# Nanobody replacements against a Moraxellaceae JAB domain-containing protein

This site on a JAB domain-containing protein from Moraxellaceae poses a mixed chemical problem: a binder must cover a largely hydrophobic helical face while accommodating polar groups and an exposed strand nearby. All structures and outcomes here are computed predictions, untested by experiment.

Target sequence: MIKHIFTFDNLSPIKNILIEDIVIKYMRQYQQIEKGLPEACGILMGEKRGINQEYLILKHISMPQHSDIRQPYYYHRQTKGHQEILNHYHKLTNGTIQYMGEWHTHPQKIAKPSLTDYIAWLQTCKYFSNVVLIFYIVGNEQDWIGIQMNERIFEPIEYELES

Starting nanobody: QVQLQESGGGVVGPGGSLRLACAFSGRTDDINLMAWFRQTPGEERDFVAAINSDGSLISYGDFVEGRFTITRDNAKNTVNLQMNFLKPEDTADYYCAAGRLTPNRVKFDYWGQGTQVTVSS

Structure prediction before any mutation:
Amino acid sequence: MIKHIFTFDNLSPIKNILIEDIVIKYMRQYQQIEKGLPEACGILMGEKRGINQEYLILKHISMPQHSDIRQPYYYHRQTKGHQEILNHYHKLTNGTIQYMGEWHTHPQKIAKPSLTDYIAWLQTCKYFSNVVLIFYIVGNEQDWIGIQMNERIFEPIEYELES
Amino acid sequence: QVQLQESGGGVVGPGGSLRLACAFSGRTDDINLMAWFRQTPGEERDFVAAINSDGSLISYGDFVEGRFTITRDNAKNTVNLQMNFLKPEDTADYYCAAGRLTPNRVKFDYWGQGTQVTVSS
């Protein structure tokens, strides 16, 4: 299985994020490659490993749900569908799989956080005080990934594919 | 220190309009982001609108639905919120906030005292 490995510097609370290729492929099904395609989002799910929980393994996502409101530059995720998916995986794995953050799409070729993203992430991290969350943005050619703890945001310094 | 002072709150009927203003002063060299939040009793603060120093980046909360407009007047050191088509659910205390956005950090360090907006039939 192809794995995507993101490496952070020593200022980060996290050393590596590992994402299984199938997870990225599922998110990319919602790329906004044509004019007018709606924005999509969901949650990220996975495991924390290591003595200091410095290794994050992203295994599952929730997909856009029927009840979600989706437009080219707007997405409103309804909690019910996404929470049910999270509860399913949490129960199936006896609590090993947990909420790890959120993903969404941008219509641009190179994904970058918008002001709206930064504000939303700050509000999300307020509810998860001192917890590291992953934020992933799908672009049409290049994605963006970062982690955030409280008001601090970290981006990886290296990326590699591993077979 | 940054000081923020809101004004323009009041009582208006449904469908009406109000214009809020936030005057800011003091040491602003670390401030590149201004925002409005609102809060109803017993709830967390909701994001309303934000604008950066030159106005090139603007964001609105989902519930705004095109009804509000944030603007910035650097000559007067004010940030304004034009609120149109007001609904009873817009009733809240509205807070001006100031902060800093960089690629590595987002934080609102300074908050005003708030101004009450009441939308009643």
């Amino acid at each position: 299985m192809i794995k995507h490995i993101f490496t952070f510097d020593n200022l980060s609370p996290i050393k590596n994020i590992l994402i299984e290729d199938i997870v990225i492929k599922y998110m990319r099904q919602y790329q906004q490659i044509e004019k007018g395609l709606p924005e999509a989002c969901g949650i990220l799910m996975g495991e924390k490993r290591g003595i200091n929980q410095e290794y994050l393994i992203l295994k599952h996502i929730s997909m856009p749900q029927h009840s979600d409101i989706r437009q080219p530059y707007y997405y409103h995720r309804q909690t019910k569908g996404h929470q049910e998916i999270l509860n399913h995986y949490h129960k199936l794995t006896n609590g090993t799989i947990q909420y790890m953050g959120e993903w969404h799409t941008h219509p641009q070729k190179i994904a970058k956080p918008s002001l709206t993203d930064y504000i939303a992430w700050l509000q999300t991290c307020k509810y998860f005080s001192n917890v590291v969350l992953i934020f992933y943005i799908v672009g049409n050619e290049q994605d963006w990934i970062g982690i955030q703890m409280n008001e601090r945001i970290f981006e990886p310094i290296e990326y590699e594919l591993e077979s | 220190q940054v000081q923020l002072q809101e004004s323009g709150g009041g009582v208006v009927g449904p469908g009406g309009s109000l214009r809020l203003a936030c005057a800011f002063s003091g040491r602003t060299d670390d401030i590149n982001l201004m925002a409005w939040f609102r809060q109803t009793p017993g709830e967390e603060r909701d994001f309303v609108a934000a604008i950066n120093s030159d106005g090139s980046l603007i964001s609105y909360g989902d519930f705004v639905e095109g009804r509000f407009t944030i603007t910035r007047d650097n000559a007067k050191n004010t940030v304004n919120l034009q609120m149109n088509f007001l609904k009873p659910e817009d009733t809240a205390d509205y807070y001006c906030a100031a902060g800093r956005l960089t690629p590595n950090r987002v934080k609102f360090d300074y908050w005003g005292q708030g101004t009450q907006v009441t939308v009643s039939s």

Numbering is sequential along each chain, with no antibody scheme. The target's helix carries Leu115, Thr116, Tyr118, Ile119 and Leu122, and its Glu151 leads into the strand containing Ile153. Every replacement is in the binder, and each variant is compared with the parent sequence, the best design so far.

## Leucine in place of Ser59

Ser59 in CDR2 touches target Leu115 and hydrogen-bonds to Thr116. When leucine is introduced, the predicted complex is far weaker. No reliable pose emerges, plausibly because leucine adds bulk and removes the bonding hydroxyl.

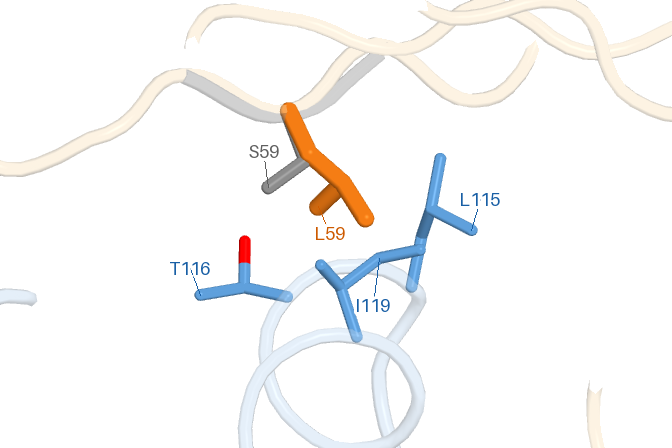
Leucine at 59 (orange) and the old serine (gray), overlaid on the earlier pose beside target Leu115, Thr116 and Ile119 (blue). In every panel, a dashed line is a polar contact in that particular model; the description keeps to bonds found in a majority of the models.

## Lysine in place of Leu33

Leu33 in CDR1 rests against target Leu115. Predicted binding with lysine is severely impaired. The binder finds no dependable orientation, perhaps because a charge replaces a hydrophobic contact.

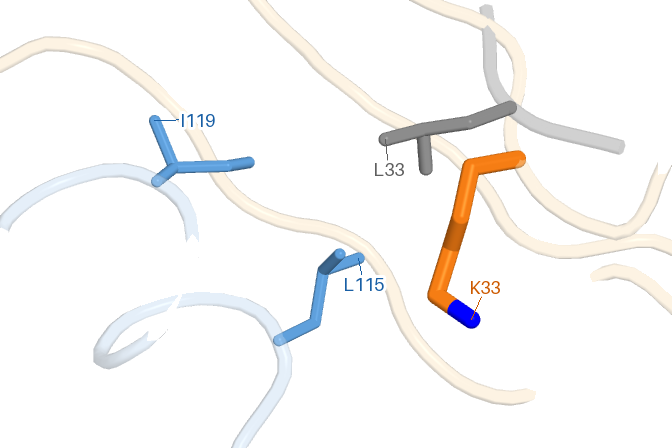
Lysine at 33 with target Leu115 and Ile119.

## Tyrosines in place of Ala50 and Arg105, histidine in place of Lys107

Ala50 in CDR2 grazes target Leu115. In CDR3, Arg105 contacts target Arg152 and forms a salt bridge with Glu151, which Lys107 also touches. With these replacements, the binder is expected to bind far less avidly. Its placement becomes uncertain; crowding or lost positive charge could be responsible.

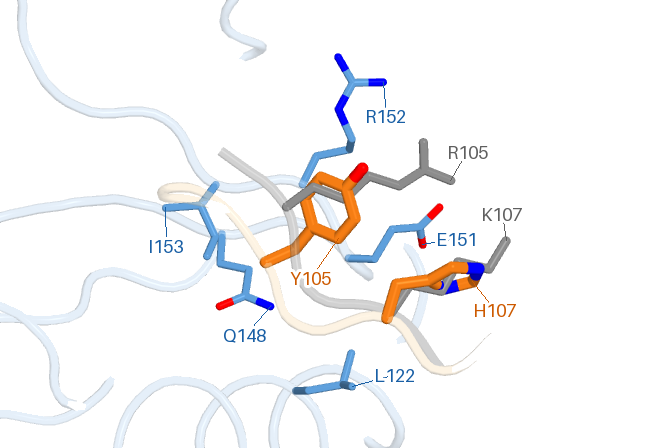
Tyrosine at 105 and histidine at 107, overlaid on the earlier pose near target Glu151 and Arg152.

## Leucine in place of Arg105, phenylalanine in place of Val106

Beside the salt-bridging Arg105, Val106 touches target Leu122 and bonds backbone to backbone with Glu151. When both are replaced, the modelled complex is tighter. Leu105 still touches Glu151, while Phe106 keeps the backbone bond and extends to target Tyr118 and Ile119. Binder Leu57 slips off target Leu115. Broader hydrophobic coverage may outweigh the lost salt bridge, though neither replacement is isolated. Both enter the parent sequence.

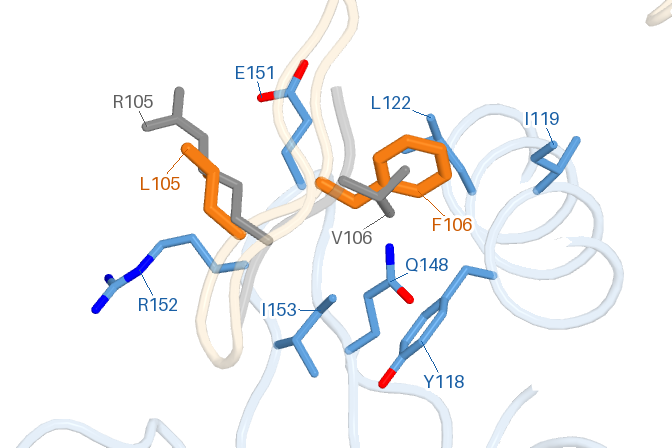
Leucine at 105 and phenylalanine at 106 with target Tyr118, Ile119, Leu122 and Glu151.

## Asparagine in place of Leu105

Leu105 lies against target Glu151. Computed binding with asparagine is sharply impaired, and no convincing pose remains. Arginine and leucine both offer more hydrocarbon than asparagine, which may matter here. Leu105 stays.

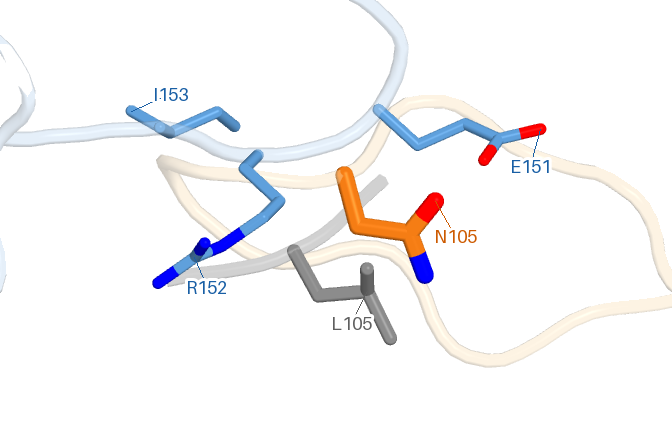
Asparagine at 105, overlaid on the earlier pose near target Glu151, Arg152 and Ile153.

## Isoleucine in place of Leu101, leucine in place of Phe108

In CDR3, Leu101 touches target Tyr118 and Phe108 touches Leu122. With this pair, the binder is predicted to bind less avidly. Both contacts persist and binder Ala50 meets target Leu115, but Ser59 stops packing against target Thr116, and binder Asp109 approaches the like-charged target Glu151. Those shifts may explain the decline.

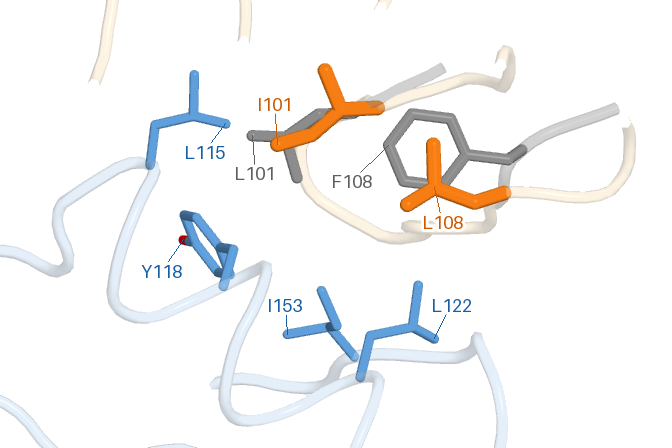
Isoleucine at 101 and leucine at 108 with target Tyr118 and Leu122.

## Leucine in place of Asn104, tyrosine in place of Phe106

Asn104 in CDR3 pairs its backbone with target Ile153, and Phe106 covers the helix. When both are replaced, the computed complex is much weaker. It has no trustworthy pose. A hydroxyl buried against the helix or a loop altered at 104 could be the cause.

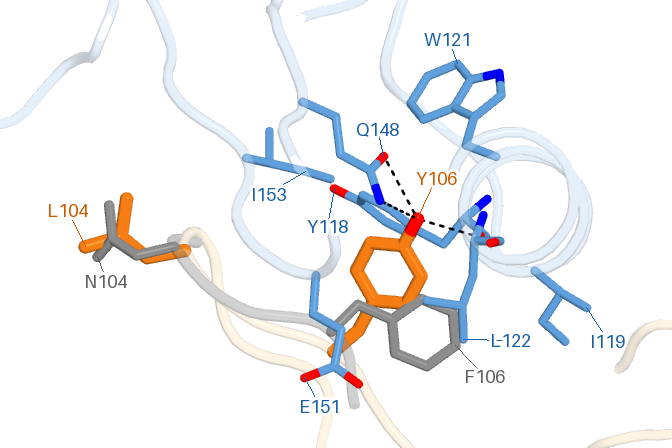
Leucine at 104 and tyrosine at 106 with target Tyr118, Leu122 and Ile153.

## Leucine in place of Phe106

Phe106 contacts target Tyr118, Ile119 and Leu122. Predicted binding with leucine is essentially preserved. Leucine keeps those partners and the backbone bond to Glu151, and binder Asn104 adds a hydrogen bond to the target's Ile153 backbone. Hydrophobic reach seems to matter more than aromaticity. The parent sequence retains phenylalanine.

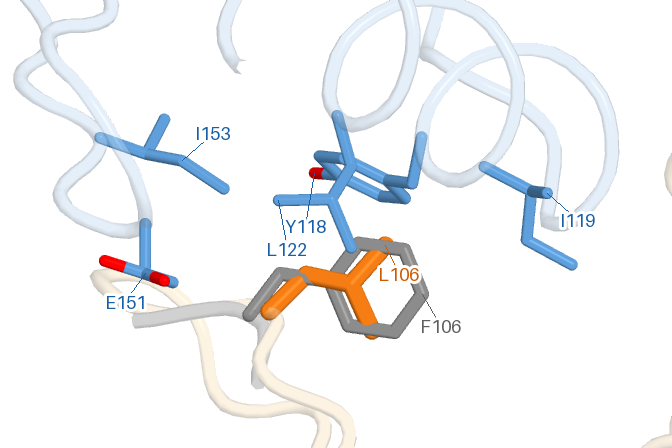
Leucine at 106 with target Tyr118, Ile119 and Leu122.

## Proline in place of Ala50

Ala50 only brushes target Leu115 and Ile119. With proline, the binder is expected to bind much less avidly. Proline packs against both residues, so the contacts do not explain the loss. It may distort the binder's own strand, since it lacks a backbone NH.

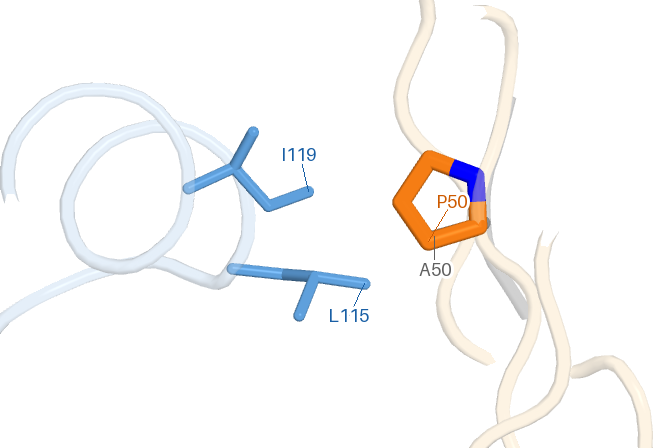
Proline at 50 with target Leu115 and Ile119.

## Glutamate in place of Leu57

Leu57 in CDR2 now makes only glancing contact with target Leu115. When glutamate is introduced, the predicted complex is tighter. Glu57 packs against Leu115, and binder Phe108 regains target Ile119. Glutamate's methylenes can probably cover the leucine while its carboxylate stays in polar surroundings. Glu57 joins the parent sequence.

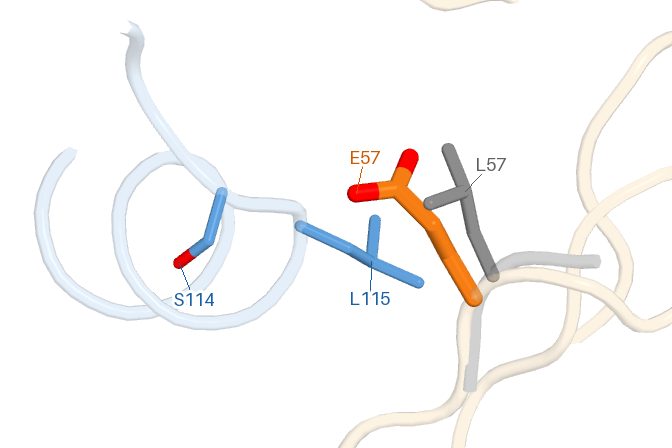
Glutamate at 57 with target Ser114 and Leu115.

## Phenylalanine in place of Leu33, glutamine in place of Asn104

Leu33 contacts target Leu115, and Asn104 pairs with Ile153. Modelled binding with these replacements is impaired. Gln104 keeps the backbone bond, but Phe33 has no lasting target contact. Binder Ala50 gains target Leu115 while Ser59 loses it, and Phe108 leaves target Ile119. Poorer packing on the helix is a plausible cause.

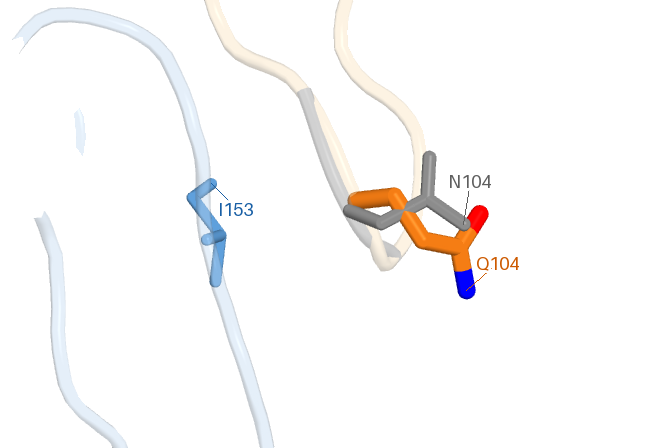
Glutamine at 104 with target Ile153.

## Phenylalanine in place of Leu101, glutamate in place of Asn104

Leu101 sits against target Tyr118, with Asn104 on the strand. With both replaced, the binder is predicted to bind far less avidly. Both interactions survive, and only binder Phe108's contact with target Ile119 disappears, which hardly explains so large a drop. Added negative charge near target Glu151 is one possibility.

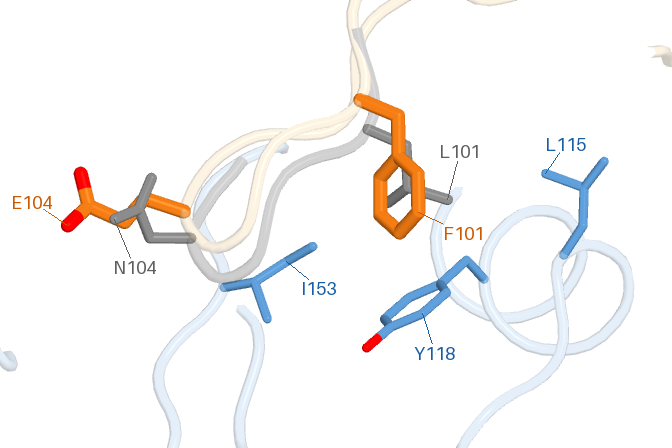
Phenylalanine at 101 and glutamate at 104 with target Tyr118 and Ile153.

## Leucine in place of Asn52, phenylalanine in place of Leu101, lysine in place of Pro103

Asn52 in CDR2 has no consistent target contact, Leu101 touches target Tyr118, and Pro103 skims Ile153. When these replacements are introduced, the computed complex is tighter. Leu52 reaches target Leu115, Phe101 spans Tyr118 and Ile153, and Lys103 remains peripheral. Binder Ala50 also meets target Leu115, Glu57 reaches Ser114, and framework Glu44 hydrogen-bonds to target Tyr127. Wider hydrophobic coverage may drive the gain, and phenylalanine's presence here casts suspicion on Glu104 in the preceding variant. All three enter the parent sequence.

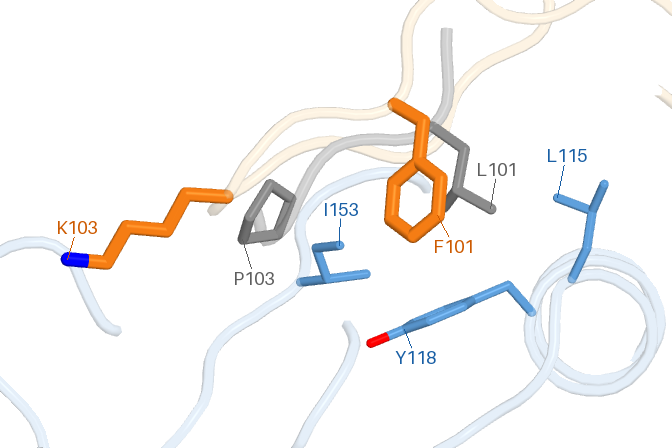
Phenylalanine at 101 and lysine at 103 with target Leu115, Tyr118 and Ile153.

## Valines in place of Ser59 and Phe101, isoleucine in place of Leu105

Ser59 hydrogen-bonds to target Thr116, including its backbone; Phe101 links helix and strand; Leu105 touches target Glu151. Predicted binding with these replacements is greatly impaired. Val59 packs without hydrogen bonding, Val101 loses target Ile153, and Ile105 keeps Glu151. Binder Ala50 and Phe106 leave target Leu115, and Asn104 loses a bond to Ile153. The losses probably compound.

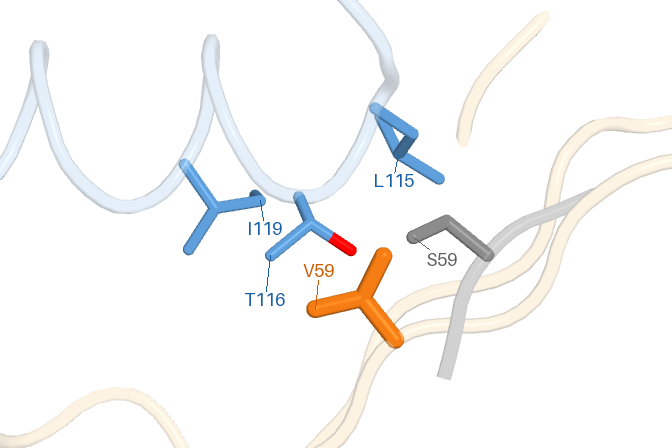
Valine at 59 with target Leu115, Thr116 and Ile119.

## Isoleucine in place of Glu57, asparagine in place of Ser59, methionine in place of Phe101

Glu57 and Ser59 hydrogen-bond to the target backbone at Leu115 and Thr116 respectively, while Phe101 touches Tyr118 and Ile153. With these replacements, the binder is expected to bind far less avidly. The bonds to the backbone vanish, although Asn59 still bonds to Thr116. Met101 trades target Ile153 for Leu115; binder Leu52 loses Leu115 and Phe106 loses Ile153. New framework contacts with target Ile119 and Gln123 apparently cannot compensate.

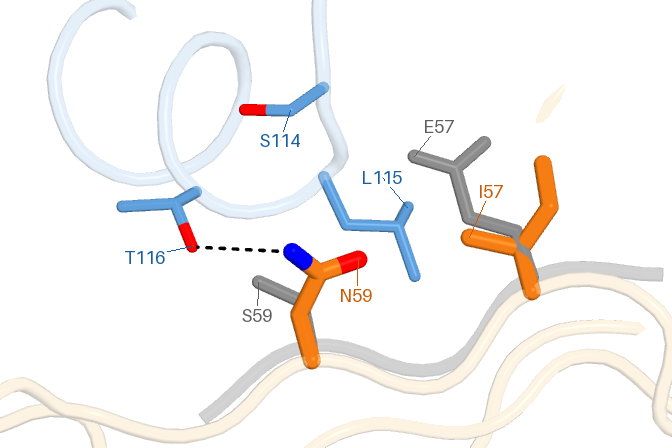
Isoleucine at 57 and asparagine at 59 with target Ser114, Leu115 and Thr116.

## What this target wants from a binder

The best design carries Leu52, Glu57, Phe101, Lys103, Leu105 and Phe106. It has a confidently modelled interface and is predicted to bind far better than the starting nanobody.

Final sequence: QVQLQESGGGVVGPGGSLRLACAFSGRTDDINLMAWFRQTPGEERDFVAAILSDGSEISYGDFVEGRFTITRDNAKNTVNLQMNFLKPEDTADYYCAAGRFTKNLFKFDYWGQGTQVTVSS

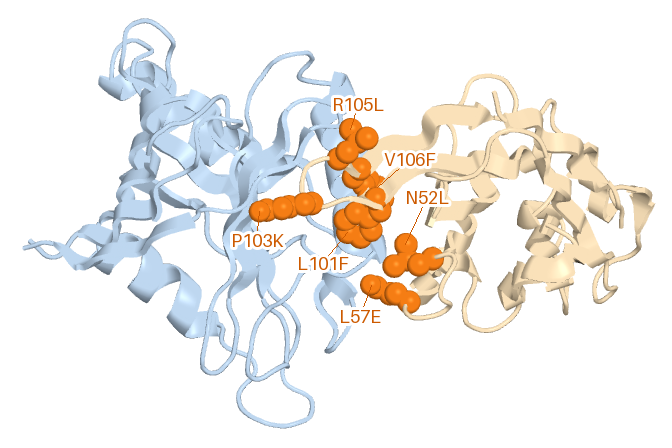
The final complex, with the target pale blue, the binder pale orange and the changed side chains as orange spheres.

The predictions favor hydrophobic cover for the target's Leu115, Tyr118, Ile119 and Leu122. In the binder, that means phenylalanine or leucine at 106, supported by Phe47, Ala50, Leu52 and Phe108, with Phe101 reaching across to target Ile153. They also favor precise polar contacts: Glu57 and a small hydroxyl at 59 for the start of the helix, and backbone pairing from Asn104 and Phe106 to target Ile153 and Glu151. Leucine serves at 105 without a salt bridge.

The predictions disfavor lysine at 33, proline at 50, leucine at 59 and asparagine at 105. Every variant replacing Ser59 or Asn104 fares worse, although the evidence at 104 comes only from combined replacements.